Target, a DUF4826 domain-containing protein from Sphingomonadaceae: MACFYSAPLAWNPTGVDTDRRWCAKQREQVIAYLSEEGFRAPAVGDWPAWHVTPVVSVWAVESIEHPGAVGWWAVSGDFPTDYIICSGDRNPRQALRDIGDRWGQAAARWLDEKPAEGFQLRNAAHEHELAPLLATRAQLFLDFAADDRNWEQ

Starting design, a minibinder of 90 residues: MKLKSKLNFLIRYLYKLFRNYSKKEWTKEDAVEIVIVVAEMDEEESKEYLLKKGLITEETSDEMIKELLKSLYIIAEAIGGDPYEFLKEI

The site spans a helical stretch of the target from His126 to Phe144, a hydrophobic patch at Val52, Pro54 and Val55, and loops carrying Trp11 and Asp78. The binder meets it mainly with helices 1 and 4. Much of the contact is nonpolar, with hydrogen bonds to target Asp78, Glu129, Thr136 and Arg137.

All structures and binding changes here are computational predictions, not experimental observations. Each mutant is made from the running best, initially the starting design, and compared with it. Mutations are always in the binder.

The first mutant is Leu17Phe, in helix 1, where the leucine only grazes target Asp78 and Arg137. Predicted binding is far weaker, and the binder can no longer be placed reliably on the target. That leaves no new contacts to inspect, but a rigid aromatic ring may be too bulky beside this charged pair. Light contact does not necessarily mean spare room.

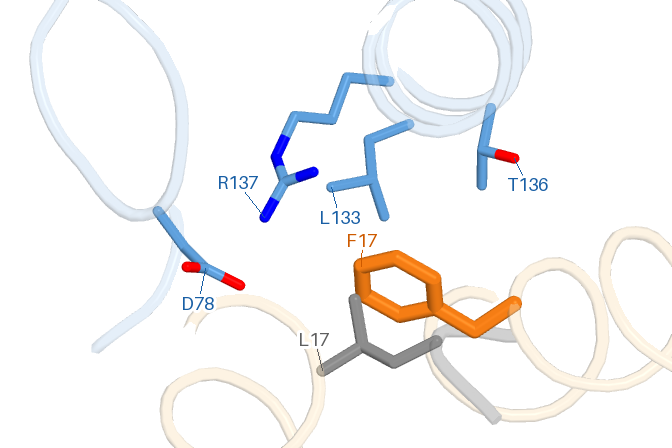
Leu17Phe, with the old side chain in gray, the new one in orange, and target Asp78, Leu133, Thr136 and Arg137 in blue. These views use one predicted model apiece and draw its polar contacts as dashes; the description keeps to bonds found in a majority of the models.

Glu77Tyr replaces a helix 4 glutamate that lightly touches target Lys25. The modelled interface deteriorates. The tyrosine only brushes target Leu9 and Arg21, and the binder shifts, bringing its Lys16 against target Leu140 while taking its Leu10 off target Pro54. The mutation probably gives up a weak charge attraction without finding anywhere to bury the ring.

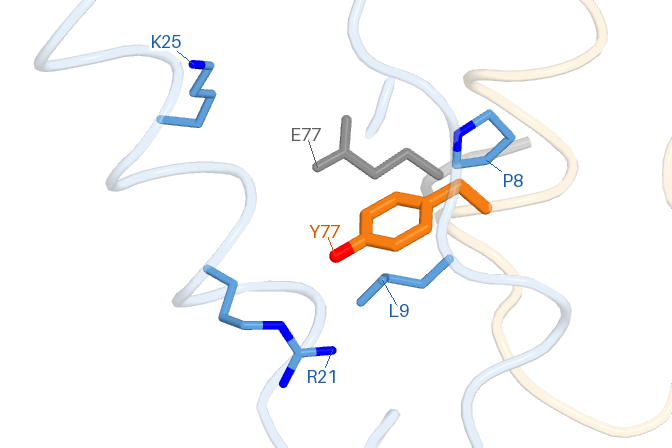
Glu77Tyr, shown with target Pro8, Leu9, Arg21 and Lys25.

Leu17Gln + Ile75Leu changes two marginal contacts, the first with target Asp78 and Arg137, the second, from helix 4, with target Pro54. This mutant is predicted to bind worse. Gln17 hydrogen bonds to target Arg137, Leu75 still hardly reaches the proline, and a shift gives binder Lys16 a salt bridge to target Asp143. The new polar contacts may not repay the cost of stripping water from them, though the two mutations cannot be judged separately.

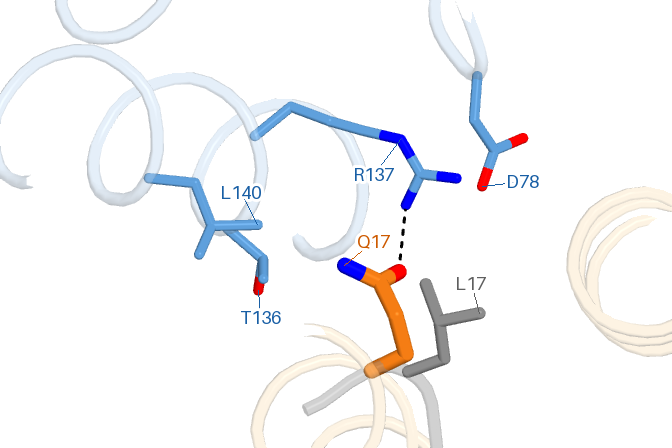
Leu17Gln beside target Asp78, Thr136, Arg137 and Leu140.

In Ile74Met + Gly81Trp, the original helix 4 isoleucine rests on target Pro54 and Asp78, and the loop glycine skims target Trp11. Predicted binding is weaker. Met74 keeps only the aspartate contact, and the new tryptophan, for all its size, still only skims target Trp11. The binder moves, its Glu85 reaching that same residue and its Lys16 pairing with target Asp143. Losing the branched side chain's fit against the proline is a plausible cost.

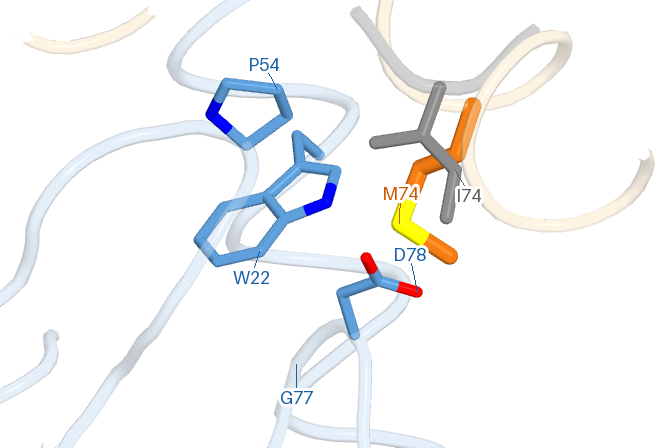
Ile74Met with target Trp22, Pro54, Gly77 and Asp78.

Tyr21Leu + Ala78Ile alters a helix 1 tyrosine lying against target Leu133 and a helix 4 alanine lying against target Pro54. The modelled interface deteriorates sharply. Leu21 has no lasting contact, while Ile78 meets target Trp11 and Thr53. The binder's N-terminus gains contacts in the shifted pose, but its Leu10 leaves target Pro54 and its Asn20 leaves target Leu133 and Thr136. Shortening one contact while enlarging another may tilt the helices off their seat.

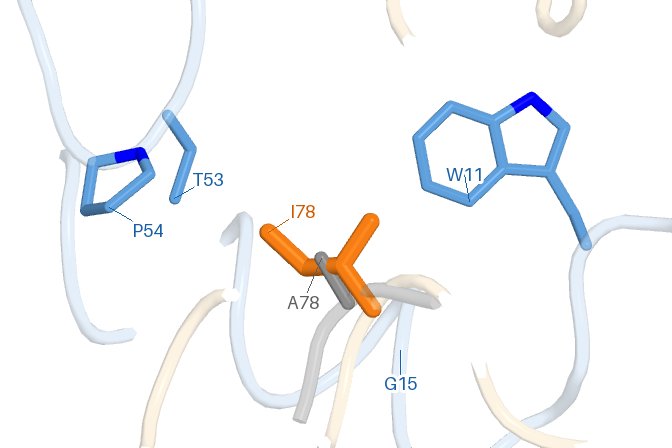
Ala78Ile among target Trp11, Gly15, Thr53 and Pro54.

Leu17Tyr + Ala78Ser returns to the leucine near target Asp78 and Arg137 and the alanine on target Pro54. It is predicted to bind much worse, and no dependable bound arrangement emerges. The resemblance to Leu17Phe suggests that an aromatic ring at binder position 17 is trouble enough, although a polar serine against the proline could add to it.

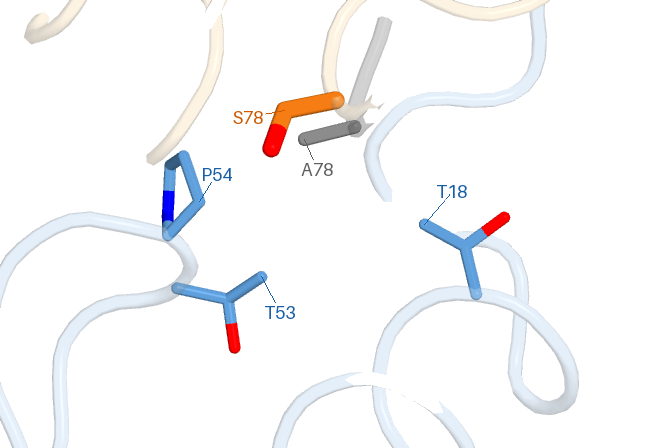
Ala78Ser, shown with target Thr18, Thr53 and Pro54.

Leu10Phe enlarges a helix 1 leucine that sits against target Pro54. Predicted binding is much weaker. The phenylalanine finds no stable partner, and the binder shifts, again pairing its Lys16 with target Asp143. The ring probably cannot fit the leucine's space. That salt bridge has now appeared in several mutants predicted to bind worse, so it is a poor guide on its own.

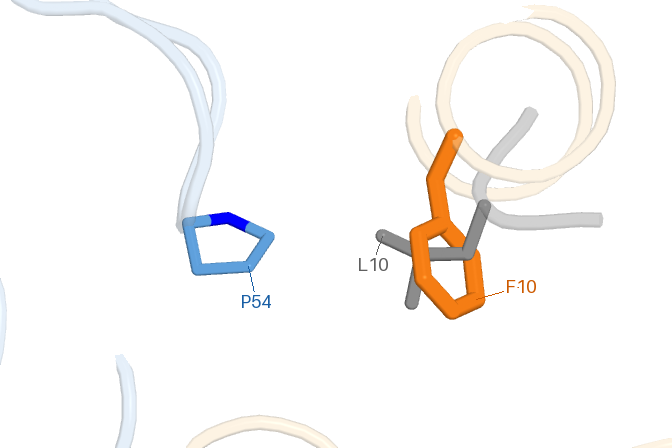
Leu10Phe and target Pro54.

Asn20His + Ile74Met changes the helix 1 asparagine that touches target Leu133 and hydrogen bonds to Thr136, along with the isoleucine on target Pro54 and Asp78. The pair is predicted to bind worse. His20 keeps the hydrogen bond but leans on the threonine instead of the leucine, and Met74 again misses the proline. Helix 1 gains contacts toward its N-terminus, while binder Tyr21, Ser61 and Met64 lose interactions with target Leu133, Glu129 and Leu130, respectively. A looser hold on that target helix may explain the result.

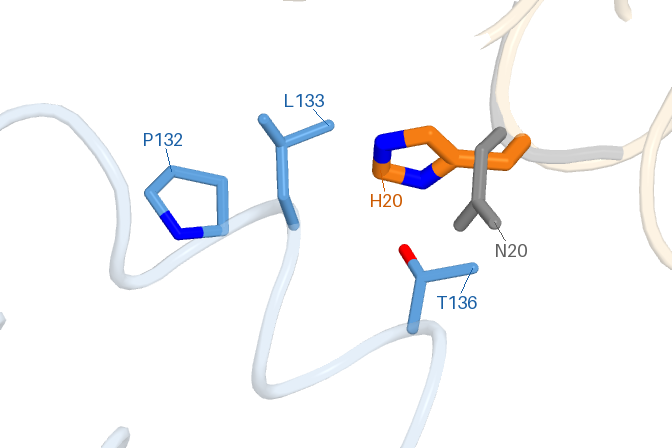
Asn20His next to target Pro132, Leu133 and Thr136.

Glu63Asn removes a negative charge from helix 4, where the glutamate lies against target His126 and Glu129. Predicted binding is essentially unchanged, so the mutation is not kept. The asparagine hydrogen bonds to both residues and stays against Glu129. At the rim of the site, such bonds are probably worth little more than the bonds to water they replace.

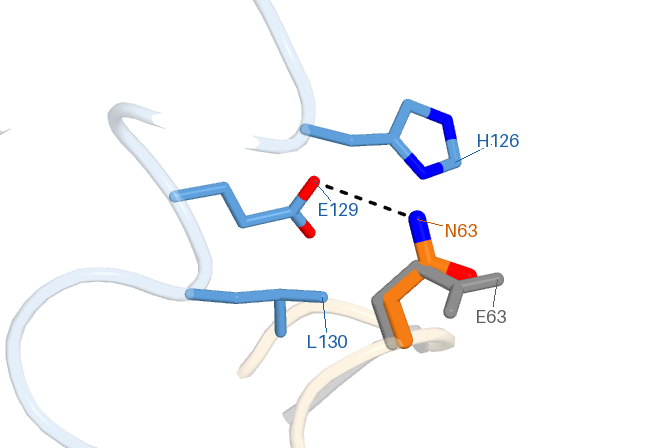
Glu63Asn with target His126, Glu129 and Leu130.

Glu63Val puts a small hydrophobic residue in the same spot by target His126 and Glu129. The modelled interface neither improves nor deteriorates appreciably, and the glutamate stays. Valine touches both residues plus target Leu130, but binder Met64 loses its own contact with that leucine. This looks like an even trade at a fairly tolerant position.

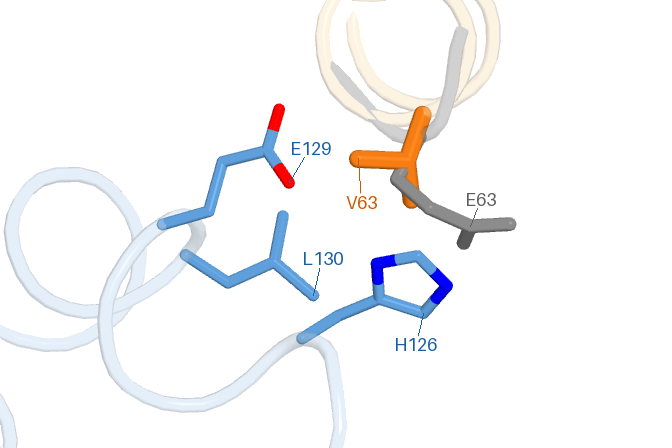
Glu63Val with target His126, Glu129 and Leu130.

Leu3Asn + Tyr13Asn changes two helix 1 residues. The leucine touches target Pro13, while the tyrosine lies across target Val55, Asp78 and Leu140 and hydrogen bonds to the aspartate. Predicted binding is far weaker, with no trustworthy placement of the binder. The tyrosine is the likelier loss, since asparagine has neither its nonpolar surface nor its reach, but neither mutation is tested alone.

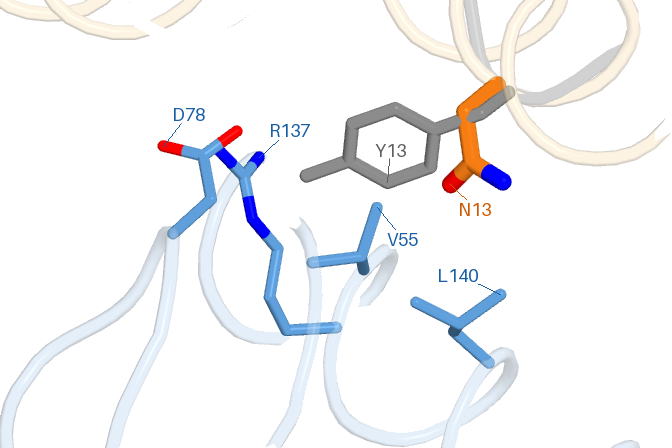
Tyr13Asn, shown with target Val55, Asp78, Arg137 and Leu140.

Phe9Leu trims the helix 1 ring that nestles among target Val52, Val55 and Phe144. The modelled interface deteriorates. The leucine keeps target Val52 and Phe144 but loses Val55, and binder Tyr13 picks up a hydrogen bond to target Arg137 as the pose adjusts. This hydrophobic pocket seems to need the larger side chain to fill it.

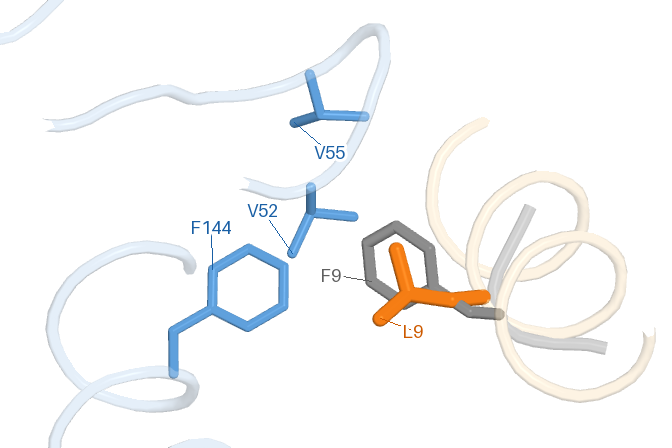
Phe9Leu among target Val52, Val55 and Phe144.

Glu63Gln + Phe86Leu combines the glutamate by target His126 and Glu129 with a helix 5 phenylalanine that has no consistent target contact. This mutant is predicted to bind worse. Gln63 only grazes target Leu130, and Leu86 stays out of contact. The binder shifts so that its Asn20 and Tyr21 leave target Leu133, its Ser61 loses the bond to target Glu129, and its Arg12 approaches the similarly charged target Arg149. Since position 63 tolerates other residues, Phe86Leu may be disturbing the binder's own packing, though glutamine is not ruled out.

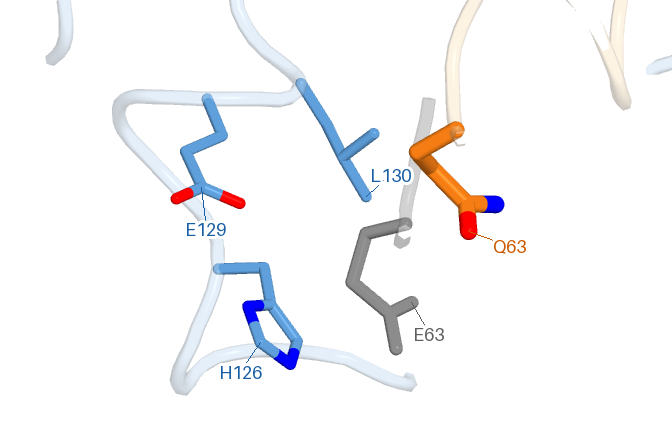
Glu63Gln with target His126, Glu129 and Leu130.

Ser71Gly + Phe86Tyr replaces the helix 4 serine that hydrogen bonds to target Asp78 and Arg137, plus the same noncontacting phenylalanine. The modelled interface deteriorates severely, leaving the binder's position uncertain. Glycine has no hydroxyl for those bonds and tends to destabilize helices, which makes it the natural suspect, although the change at position 86 could also contribute.

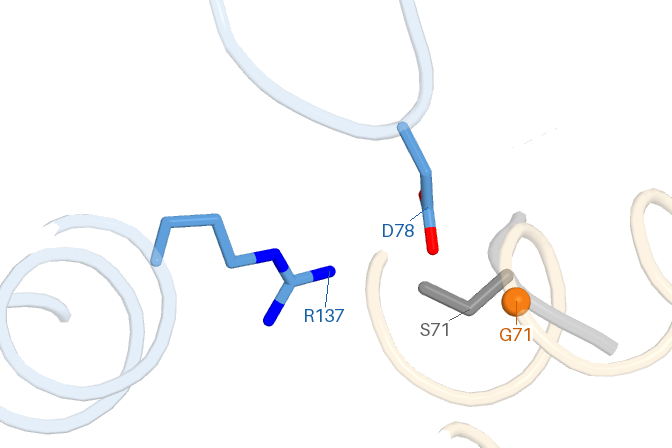
Ser71Gly, shown with target Asp78 and Arg137.

Ser61Lys falls in the loop before helix 4, where the serine touches and hydrogen bonds to target Glu129. Predicted binding is much weaker. Despite its opposite charge, the lysine forms no salt bridge or other persistent contact. The binder moves, its Arg12 pairing with target Asp147 while its Leu10, Tyr13 and Asn20 all lose packing. The short serine probably supplies a geometry that a long, flexible side chain cannot.

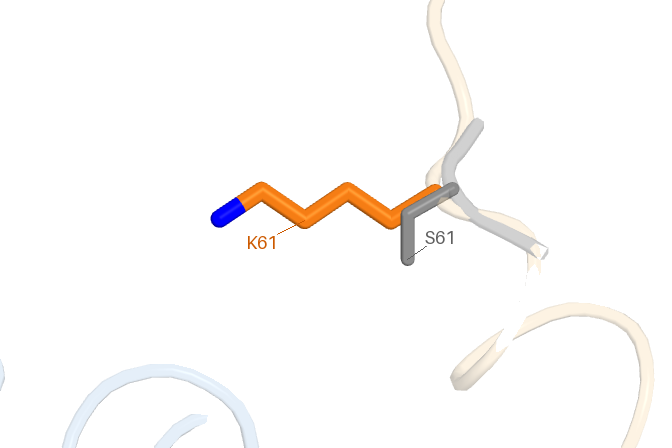
Close-up of Ser61Lys on the binder.

Asp82Glu lengthens a loop residue that has no regular contact with the target. It is predicted to bind about as well as the running best, which remains the starting design. The glutamate is equally unengaged, although binder Met1 now touches target Val52. Keeping the same charge away from the interface presumably changes little.

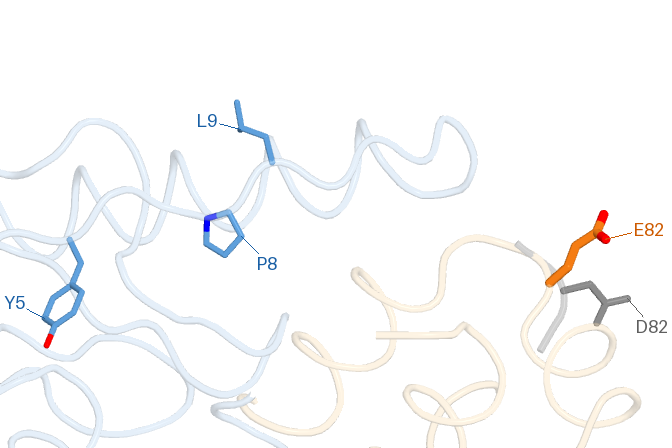
Asp82Glu with target Tyr5, Pro8 and Leu9.

Arg12Leu replaces a helix 1 arginine that lacks a stable partner on the target. Predicted binding is stronger, and this mutant becomes the running best. The leucine settles against target Leu140, Asp143 and Phe144. The binder also repositions: its Met1 meets target Trp50, its Ser5 bonds to the backbone of target Asn150, and its Lys6 meets target Val52, while its Phe9, Leu10 and Tyr13 give up some earlier packing. Leucine probably covers this largely nonpolar helix face better than arginine, and it removes a positive charge that can stray near target Arg149.

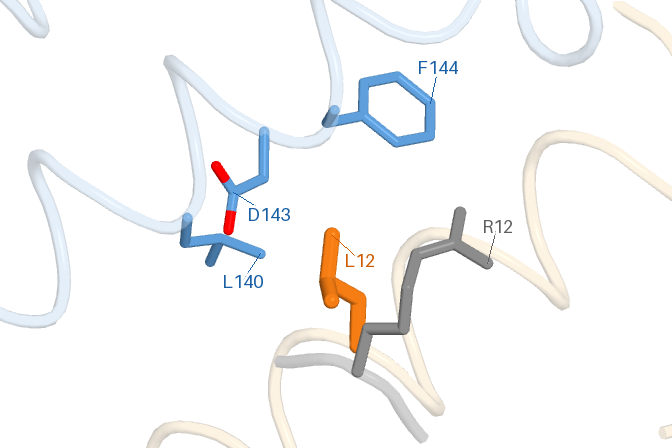
Arg12Leu beside target Leu140, Asp143 and Phe144.

Ser5Ala + Lys6Ile, made with Leu12 in place, changes the helix 1 serine bonded to the backbone of target Asn150 and the lysine lying on target Val52. The modelled interface improves, and both mutations are kept. Ala5 rests against target Asn150 without the hydrogen bond, and Ile6 contacts target Leu9, Ala10, Trp11 and Val52. Binder Met1 and Leu3 gain packing, while binder Phe9, Asn20 and Ile79 lose some contact. Isoleucine plausibly suits this nonpolar corner better than lysine, and alanine favors a helix, but their shares cannot be separated.

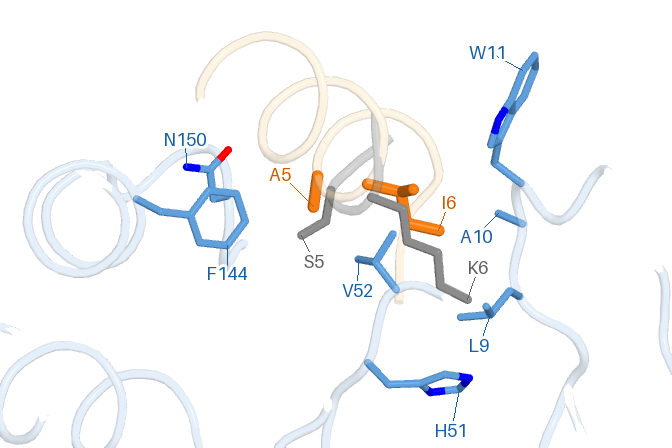
Ser5Ala + Lys6Ile with target Leu9, Ala10, Trp11, Val52 and Asn150.

The best design overall carries Ser5Ala + Lys6Ile + Arg12Leu. It is predicted to bind far better than the starting design, and its interface is modelled with confidence.

Its sequence: MKLKAILNFLILYLYKLFRNYSKKEWTKEDAVEIVIVVAEMDEEESKEYLLKKGLITEETSDEMIKELLKSLYIIAEAIGGDPYEFLKEI

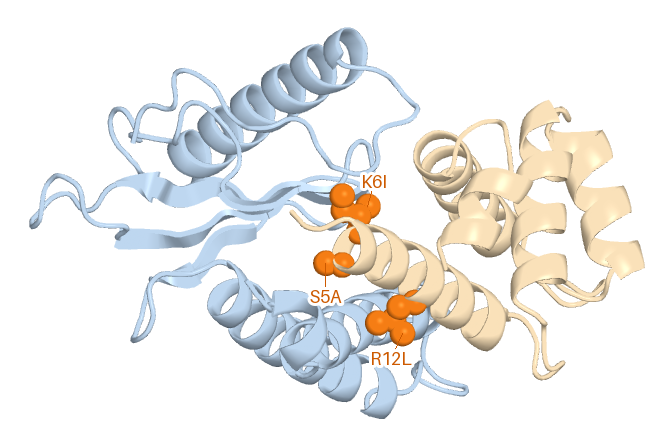
The final complex, with the target in pale blue, the binder in pale orange and the side chains that differ from the start as orange spheres.

For this target, the predictions favor a continuous hydrophobic face on binder helix 1. That means aliphatic side chains at position 6, between target Trp11 and Val52, and at position 12, over target Leu140 and Phe144, with alanine accommodated at 5. Position 9 does better with phenylalanine than leucine, its ring ending up among target Trp50, Val56, Phe79, Leu140, Phe141 and Phe144.

They also favor keeping a few well-placed polar groups: the hydroxyls of binder Tyr13 and Ser71 at target Asp78 and Arg137, binder Asn20 at target Thr136, and the short binder Ser61 at target Glu129. Binder Tyr21 on target Leu133, a branched Ile74 on target Pro54 and a small Ala78 look worth retaining too. Of this group, only Ser61 is tested alone, so the rest are less certain.

The things to avoid, going by these predictions, are aromatic rings in place of the binder's leucines at 10 and 17, tyrosine at 77 and lysine at 61. The single mutations at 63 and 82 make little difference. An added hydrogen bond or salt bridge is no assurance of stronger predicted binding here, and the gains come with modestly sized nonpolar side chains placed where the target offers nonpolar surface.